# Side-chain swaps in a nanobody against RsbW

The target was the serine-protein kinase RsbW from Cytophagales, possibly a single domain of it.

Target sequence: MKYSIKVPCCKSKLKTIRSFVDDTLGQYIISDIDLNMLVLAVDEVCANLIVHADKENHLSEECIVLNILVRKNTIVFEVIDFKDHGFDFSNYQEPKLDDLIKSRRKGGLGLMLVRRIMDDVEFKTTNSLNVCRMVKKMPVVNA

Starting nanobody, numbered sequentially along the chain: EVQLVESGGGLVQAGGSLRLSCVASGINSSLNSAAWYRQPPGNERDWVATILDDIPSYADSVKGRFTVSRDNAKNTLYLQMNSLEPEDTATYYCWDNSRRIWGQGTLVTVSS

Modelled complex:
């Protein structure tokens, strides 16, 4: 089953995105720990996108689309930044342990955490879209 | 306890319109996060639309034809269905996301 929400690209909508993941997946038999980790991963990707758009003063011009695809043994999250030209996730690199200790950059642990939560993370940039696709392999049973 | 009651279903010809209502009753019956689902005859329940923090979202199959809305004063969720197709034939259910409860459903039949 596919669920989708489109929100303006702004920090006040991070709560709406978190609620959409939680409420959508709460109808399935998923542990609170797993659900909270999935919410955290989606929140981190969306937060990084919003922070980048804010620094570029593009917040009013962008929308975030979140797709949740629920299958028998997988959950797929697609975070789509709709803009003519925007933030490019393909430049993200996981920090090394030494870099983490010495680094004071905000959000530096977040996308590394996403890669630890998810079984697969793919970033893709097209002409007018940035897409982050996250796959979690887990049993999904209706409650 | 909160209960959800759907109404407005019926028989309609293809190309026609219907408006579904879902009334929440009981103590603390507000519908901040609520959704419409549908179950076609002999099939699984499909997501139709959600309204969350006054932001509507839609399944691809109904986008542009269906409109979800909410009246907080009446604790009522609406689904305006336009340009109905035979494939829209289903029992339509109201879902309260925060309380994880279903309504009883209302049958919509679209004839060609």
């Amino acid at each position: 089953m596919k669920y989708s929400i489109k929100v303006p690209c702004c920090k006040s909508k991070l709560k709406t995105i978190r609620s959409f993941v939680d409420d959508t997946l709460g109808q399935y038999i998923i542990s609170d720990i797993d659900l909270n980790m999935l919410v955290l991963a989606v929140d981190e990707v969306c937060a990084n996108l919003i922070v980048h758009a804010d620094k570029e003063n593009h917040l009013s011009e962008e929308c975030i689309v979140l797709n949740i695809l629920v299958r028998k043994n997988t959950i797929v999250f697609e975070v789509i930044d709709f803009k003519d030209h925007g933030f490019d996730f393909s430049n993200y690199q996981e920090p090394k342990l030494d870099d983490l200790i010495k680094s004071r950059r905000k959000g530096g642990l977040g996308l590394m955490l996403v890669r630890r939560i998810m079984d697969d993370v793919e970033f893709k940039t097209t002409n007018s879209l940035n897409v982050c696709r996250m796959v979690k392999k887990m049993p999904v049973v209706n409650a | 306890e909160v209960q959800l009651v759907e109404s407005g279903g019926g028989l309609v010809q293809a190309g026609g319109s219907l408006r579904l209502s879902c009334v929440a009753s009981g103590i603390n019956s507000s519908l901040n996060s609520a959704a419409w689902y549908r179950q076609p005859p002999g099939n699984e329940r499909d997501w139709v639309a959600t309204i969350l923090d006054d932001i509507p979202s839609y399944a691809d199959s109904v986008k542009g034809r269906f409109t979800v809305s909410r009246d907080n004063a009446k604790n009522t969720l609406y689904l305006q269905m336009n340009s109905l197709e035979p494939e829209d034939t289903a029992t339509y259910y109201c879902w309260d996301n925060s309380r994880r409860i279903w309504g009883q459903g209302t049958l919509v039949t679209v004839s060609s």

Every structure and binding outcome here came from computation, and none was measured.

## Trial 1: Ile55Asp + Ser57Asp

In the binder's CDR2, Ile55 lay against the target's Ile5, Val7, Lys13 and Thr16, while Ser57 touched Ile5 and hydrogen-bonded to the backbone of Ser4. With both changed to aspartate, recognition of the target was predicted to deteriorate sharply.

No reliable binding mode emerged. Burying negative charge against a largely nonpolar strand was probably costly, though neither swap could be blamed alone. The starting design remained the incumbent.

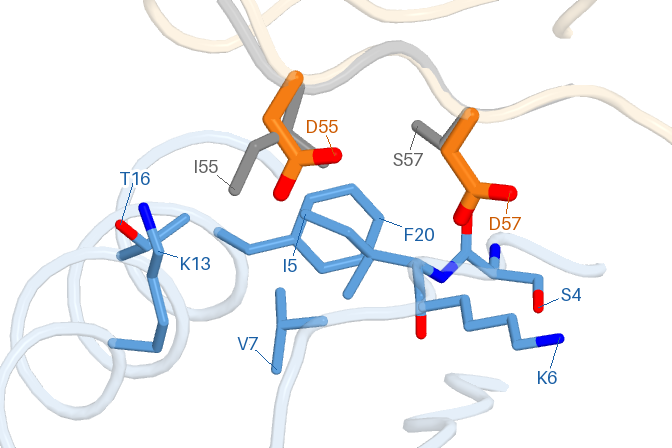
Ile55Asp + Ser57Asp overlaid on the earlier pose near target Ser4, Ile5 and Val7, with old side chains gray, new ones orange and target residues blue. Only one of the repeated predictions is pictured each time, with dashes for its possible hydrogen bonds; a bond that most other predictions lack is treated as absent in the text.

## Trial 2: Pro56Thr

The binder's Pro56, also in CDR2, had no consistent contact with the target. The modelled interface after Pro56Thr was plausibly more stable, and the variant became the incumbent.

Thr56 made no lasting contact either. Elsewhere, the binder's Tyr37 gained packing against target Gln27, and Ile55 lost touch with target Lys13. Removing proline's rigid ring may have let the loop settle differently, but the contacts offered no direct explanation.

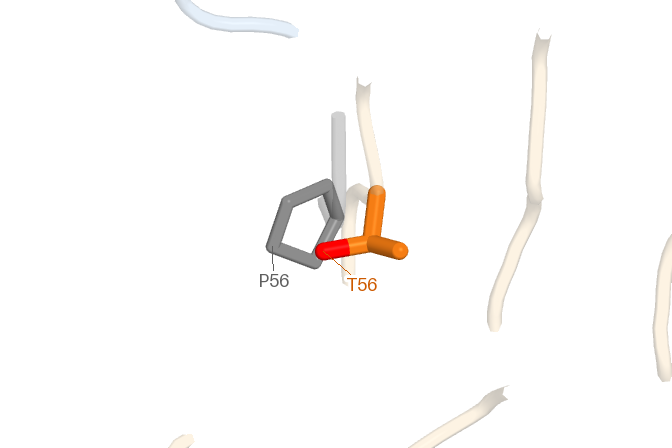
Pro56Thr, with no target residue near enough to draw.

## Trial 3: Asp54Glu

Asp54 in CDR2 formed a salt bridge with the target's Lys13. Judged against the incumbent, the Asp54Glu variant's predicted hold was neither firmer nor looser, and Asp54 stayed.

The longer glutamate kept the charge but found no steady partner. The exposed salt bridge apparently contributed little, as is common where water competes for both charges.

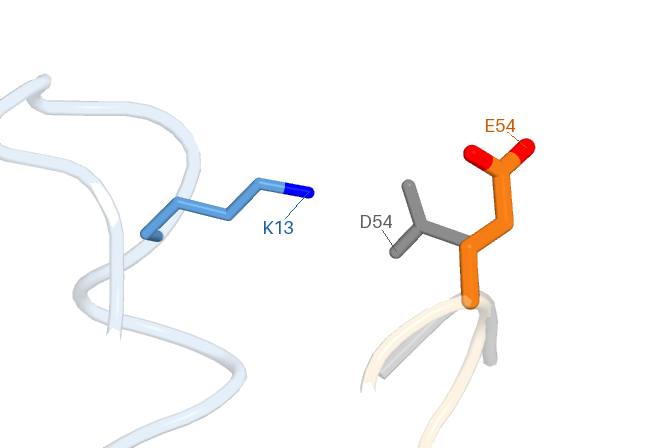
Asp54Glu beside target Lys13.

## Trial 4: Ile55Gln + Trp95Lys

The binder's Ile55 rested on target Ile5 and Thr16. Trp95, in CDR3, covered target Gly26 and Gln27 and hydrogen-bonded to the backbone of Asp23. With Ile55Gln + Trp95Lys in place, the target was predicted to be engaged far worse than by the incumbent.

The variant had no dependable pose and was dropped. Flexible polar side chains had replaced hydrophobic ones at separate patches, and either loss might have been enough.

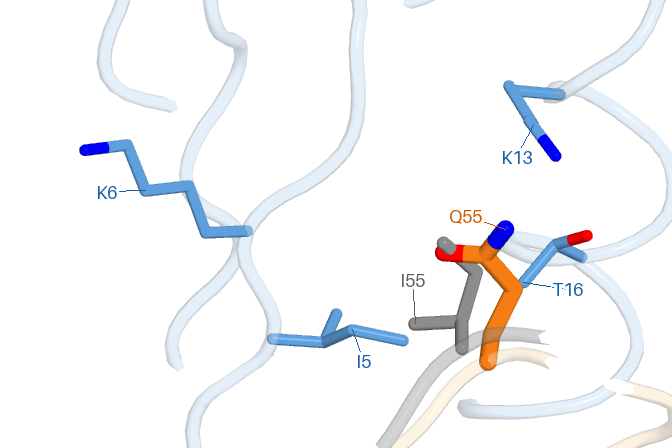
The Ile55Gln swap superimposed on the earlier pose, near target Ile5, Lys6, Lys13 and Thr16.

## Trial 5: Asn97Tyr

Asn97 in CDR3 hydrogen-bonded to the target's Asp22 and sat against Asp23. On swapping it for tyrosine, computed recognition of the target deteriorated severely, so Asn97 was retained.

The nanobody could no longer be placed with confidence. There was probably too little room for an aromatic ring against this acidic stretch of helix.

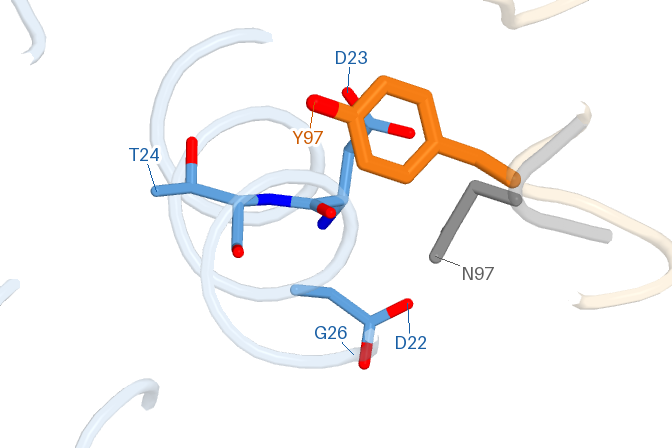
Asn97Tyr laid onto the earlier pose beside target Asp22, Asp23, Thr24 and Gly26.

## Trial 6: Leu52Val + Asp53Glu

In CDR2, Leu52 touched the target's helical Thr16, Ser19 and Phe20, while Asp53 had no regular partner in the incumbent. After Leu52Val + Asp53Glu, the predicted interface was plausibly more stable, and both swaps were carried forward.

Val52 kept only the Thr16 contact, while Glu53 lay along target Lys15 and formed a salt bridge with it. The binder's Ser33 lost its hydrogen bond to target Asp23. A more compact residue at 52 or a longer reach at 53 could have helped, but this trial could not separate them.

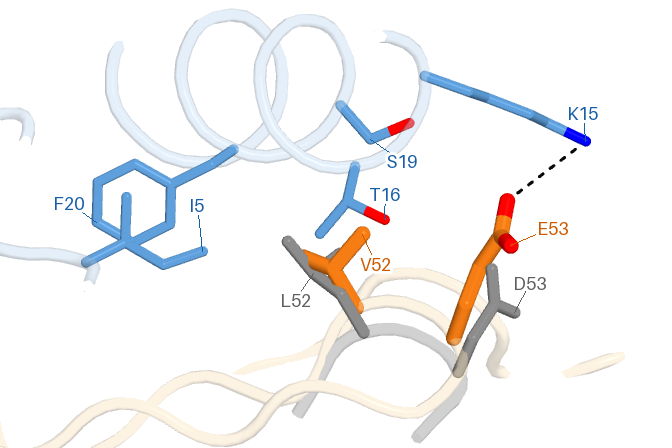
Leu52Val + Asp53Glu near target Lys15, Thr16, Ser19 and Phe20.

## Trial 7: Ser33Phe

Ser33 in CDR1 only grazed the target's Ser19 and Asp23. Compared with the incumbent, the Ser33Phe variant's modelled hold was far looser, and the swap was discarded.

No convincing complex formed. Serine's light contact need not have meant spare room, and a phenyl ring likely crowded the helix while offering Asp23 no hydrogen bond.

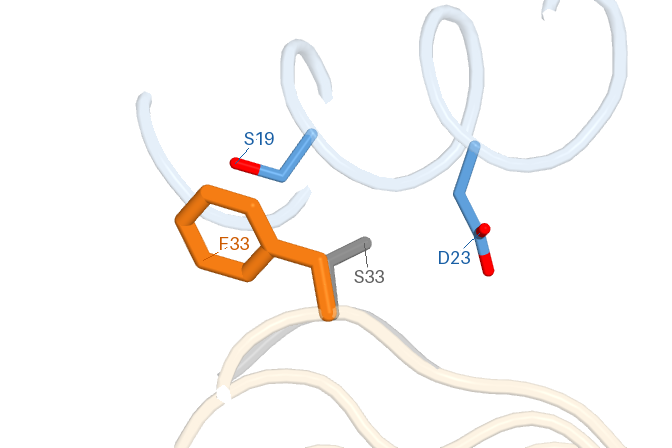
Ser33Phe overlaid on the earlier pose next to target Ser19 and Asp23.

## Trial 8: Trp95His

The binder's Trp95 lay over target Gly26 and Gln27, hydrogen-bonding to both the backbone and side chain of Asp23. With histidine there, predicted engagement was much worse, so tryptophan stayed.

His95 had no steady contact, and the interface shifted. Among other changes, the binder's Trp47 left target Phe20 and Asn97 released Asp22, while new polar links from Ser33 to target Asp23 and Asp60 to target Lys2 did not compensate. The smaller ring probably could not cover the flat patch that Gly26 leaves on the helix.

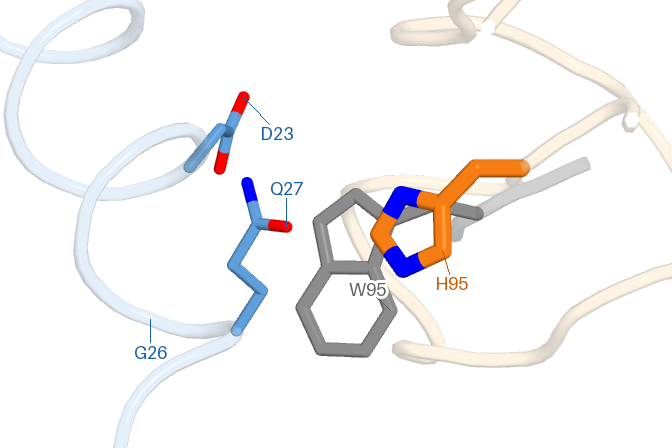
Trp95His beside target Asp23, Gly26 and Gln27.

## Trial 9: Val52Ile

The binder's Val52 touched only target Thr16. With one more carbon, in Val52Ile, recognition was predicted to continue essentially unaltered, and valine remained.

Ile52 also reached target Ser19 and Phe20. The binder's Arg100 gained contact with target Gly26, but Glu53 stopped packing against Lys15. The site seemed to accept either branched side chain without rewarding the extra contact.

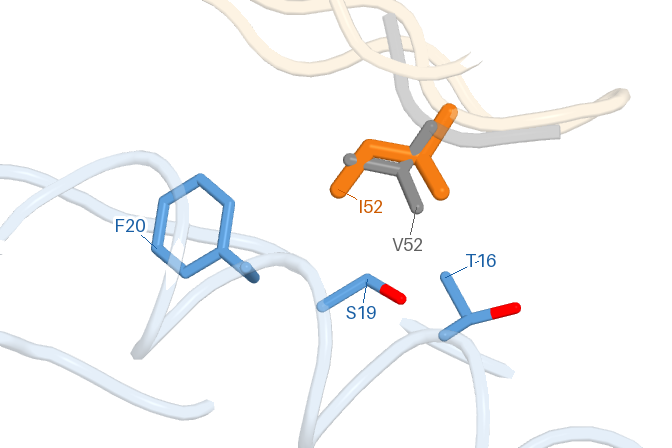
Val52Ile facing target Thr16, Ser19 and Phe20.

## Trial 10: Arg100Asn

Arg100 in CDR3 formed salt bridges with the target's Asp22 and Asp32. The computed interface after Arg100Asn was plausibly far less stable, and the incumbent stood.

The variant settled into no clear pose. Short, neutral asparagine presumably lacked both the reach and the charge to pair with these aspartates.

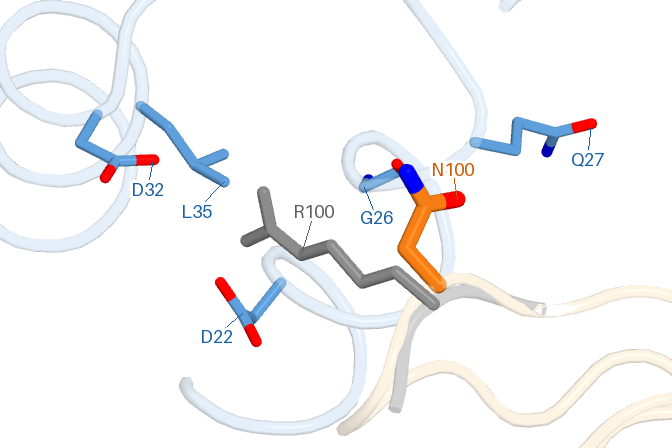
Arg100Asn superimposed on the earlier pose near target Asp22, Gly26, Gln27, Asp32 and Leu35.

## Trial 11: Ser57Gln

The binder's Ser57 nestled against Ile5 on the target's strand. Set against the incumbent, the Ser57Gln variant's predicted hold was much looser, so serine was kept.

Its placement on the target was unresolved. Glutamine is polar like serine but considerably longer, which suggested that CDR2 ran too close to the strand for a bigger residue. Crowding may also have contributed in trial 1.

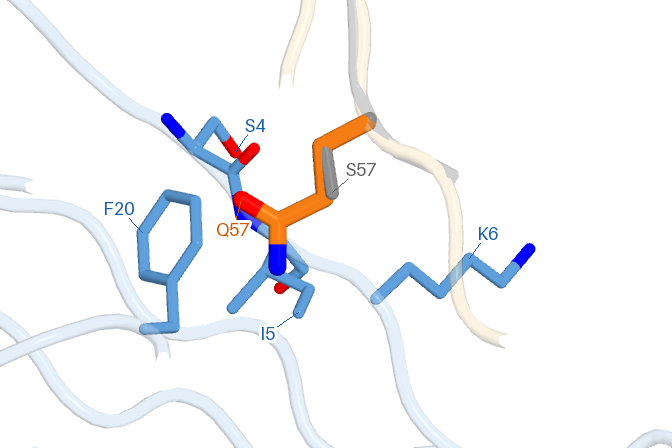
Ser57Gln laid onto the earlier pose beside target Ser4, Ile5, Lys6 and Phe20.

## Trial 12: Val52Tyr + Asn97Leu

The binder's Val52 sat on target Thr16, and Asn97 touched Asp23 while hydrogen-bonding to Asp22. With Val52Tyr + Asn97Leu in place, modelled engagement was far worse, and neither swap was kept.

No trustworthy binding arrangement was found. Tyrosine may have overfilled a site suited to aliphatic residues, and leucine put a greasy branch beside the aspartates. Either or both could have been responsible.

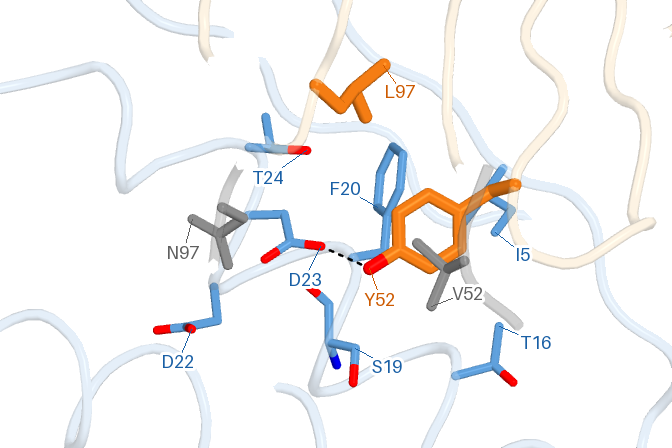
Val52Tyr + Asn97Leu near target Thr16, Ser19, Phe20, Asp22 and Asp23.

## Trial 13: Ser33Tyr

The binder's Ser33 still just brushed target Ser19 and Asp23. With tyrosine substituted, recognition was predicted to deteriorate steeply, leaving the incumbent in place.

As with phenylalanine, the complex was poorly defined. Restoring a hydroxyl did not rescue the ring, which pointed to bulk as the likely problem.

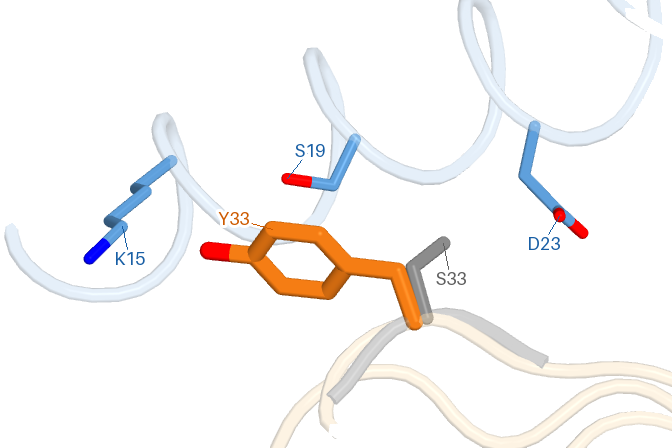
Ser33Tyr beside target Lys15, Ser19 and Asp23.

## Trial 14: Asp54Ser

The binder's Asp54 was still paired with target Lys13. After Asp54Ser removed its charge, the modelled interface was plausibly as stable as before, and the swap was not adopted.

Ser54 only skimmed Lys13. Around target Asp23, the binder's Ser33 gained a hydrogen bond and Trp95 lost one. Together with trial 3, this suggested that the Lys13 salt bridge was dispensable.

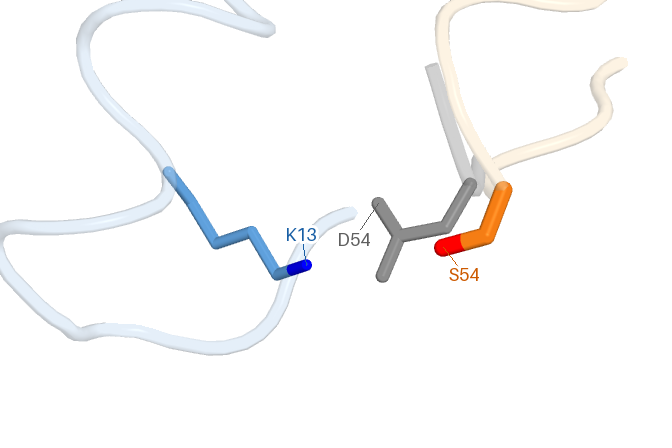
Asp54Ser next to target Lys13.

## Trial 15: Asn97Gly

Asn97Gly removed the CDR3 side chain that hydrogen-bonded to target Asp22 and leaned on Asp23. Judged against the incumbent, the variant's predicted hold was firmer, and it became the new incumbent.

Gly97 scarcely met Asp23, but the binder's Ser33 now packed against that aspartate and hydrogen-bonded to it, and Arg100 bonded to the backbone of target Asp22. Trp95 gave up its bond to the Asp23 side chain, and Trp47 and Glu53 lost packing on target Phe20 and Lys15, respectively. Glycine's small size or flexibility may have let neighboring residues approach the helix, consistent with the poor showing of the tyrosine and leucine variants.

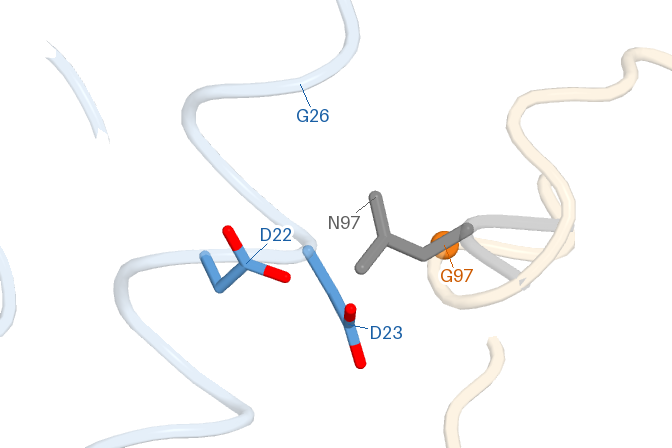
Asn97Gly near target Asp22, Asp23 and Gly26.

## Trial 16: Glu53Tyr

The binder's Glu53 now made only glancing contact with target Lys15 and Thr16. With Glu53Tyr in place, the target was predicted to be engaged far worse, so glutamate stayed.

The variant lacked a credible pose, which the loss of such faint contacts did not explain. The ring may have been too bulky, or negative charge near Lys15 may have mattered even without close pairing.

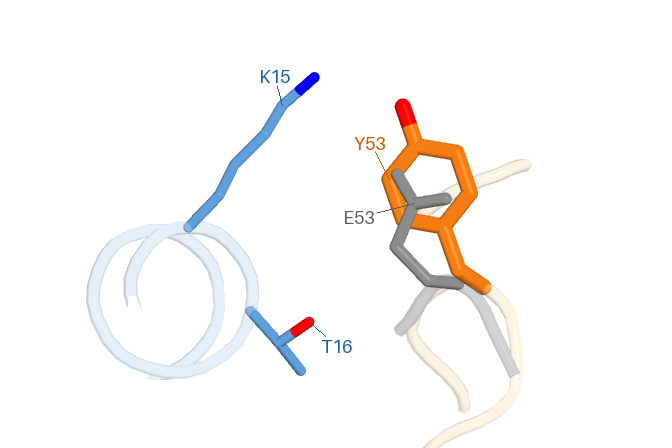
Glu53Tyr overlaid on the earlier pose beside target Lys15 and Thr16.

## Trial 17: Glu53Asp

Glu53Asp restored the binder's original residue, shortening the side chain that hovered by target Lys15 and Thr16. Computed recognition continued about unaltered, and the incumbent kept Glu53.

Asp53 formed a salt bridge with Lys15 and a hydrogen bond to Thr16, while the binder's Ser57 lost its packing on target Ile5. Either acid seemed to serve. This hinted that Val52 drove the gain in trial 6, although position 97 had changed in between.

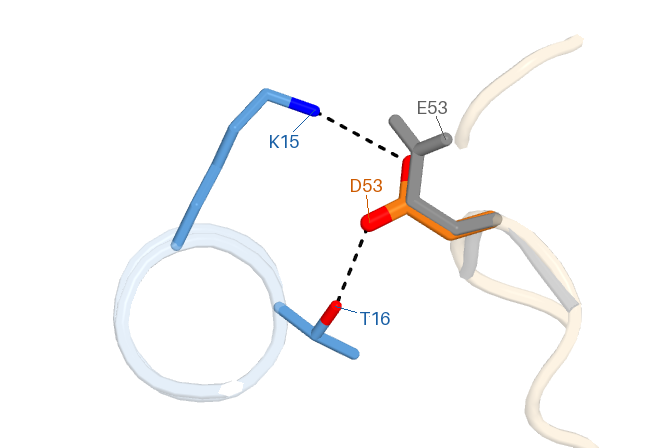
Glu53Asp beside target Lys15 and Thr16.

## What this target wants from a binder

The best design came from trial 15 and carried Leu52Val + Asp53Glu + Pro56Thr + Asn97Gly. It was predicted to bind far better than the start, with a confidently modelled interface.

Final sequence: EVQLVESGGGLVQAGGSLRLSCVASGINSSLNSAAWYRQPPGNERDWVATIVEDITSYADSVKGRFTVSRDNAKNTLYLQMNSLEPEDTATYYCWDGSRRIWGQGTLVTVSS

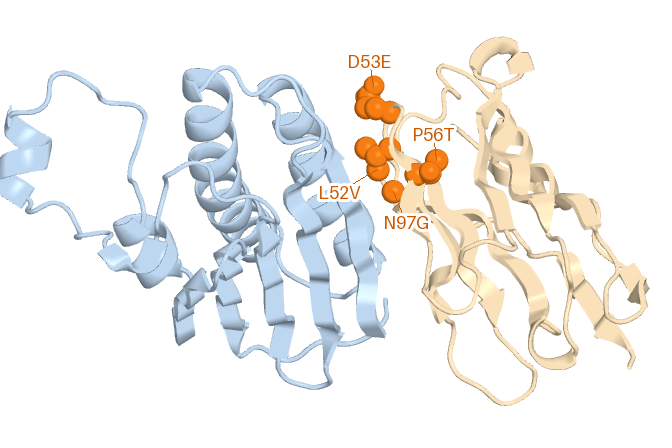
The final complex, with the target pale blue, the binder pale orange and side chains that differ from the start as orange spheres.

Along the target's helix, the predictions favor a broad aromatic residue, Trp95, over Gly26 and Gln27, and a long positive one, Arg100, beside Asp22 and Asp23. They also favor very small residues nearby: Ser33 to hydrogen-bond with Asp23, and glycine at binder position 97.

In CDR2, they favor valine or isoleucine at 52 against target Thr16 and Phe20, an acid at 53 near Lys15, and a small serine at 57 against the Ser4 backbone and Ile5. Hydrophobic Ile55 on target Ile5, Val7 and Thr16 looks worth keeping, though it was only changed in paired swaps. Threonine is preferred to proline at 56, and position 54 tolerates aspartate, glutamate or serine. The rest of the modelled interface went untested: the binder's Thr50 on target Phe20, framework Tyr37 on Tyr3 and Gln27, and framework Trp47 on Tyr3 and Ser4.

The predictions argue against aromatic rings at binder positions 33, 53 and 97, a longer side chain at 57, and trading Trp95 or Arg100 for something smaller. They favor keeping those large anchors and leaving the residues around them compact.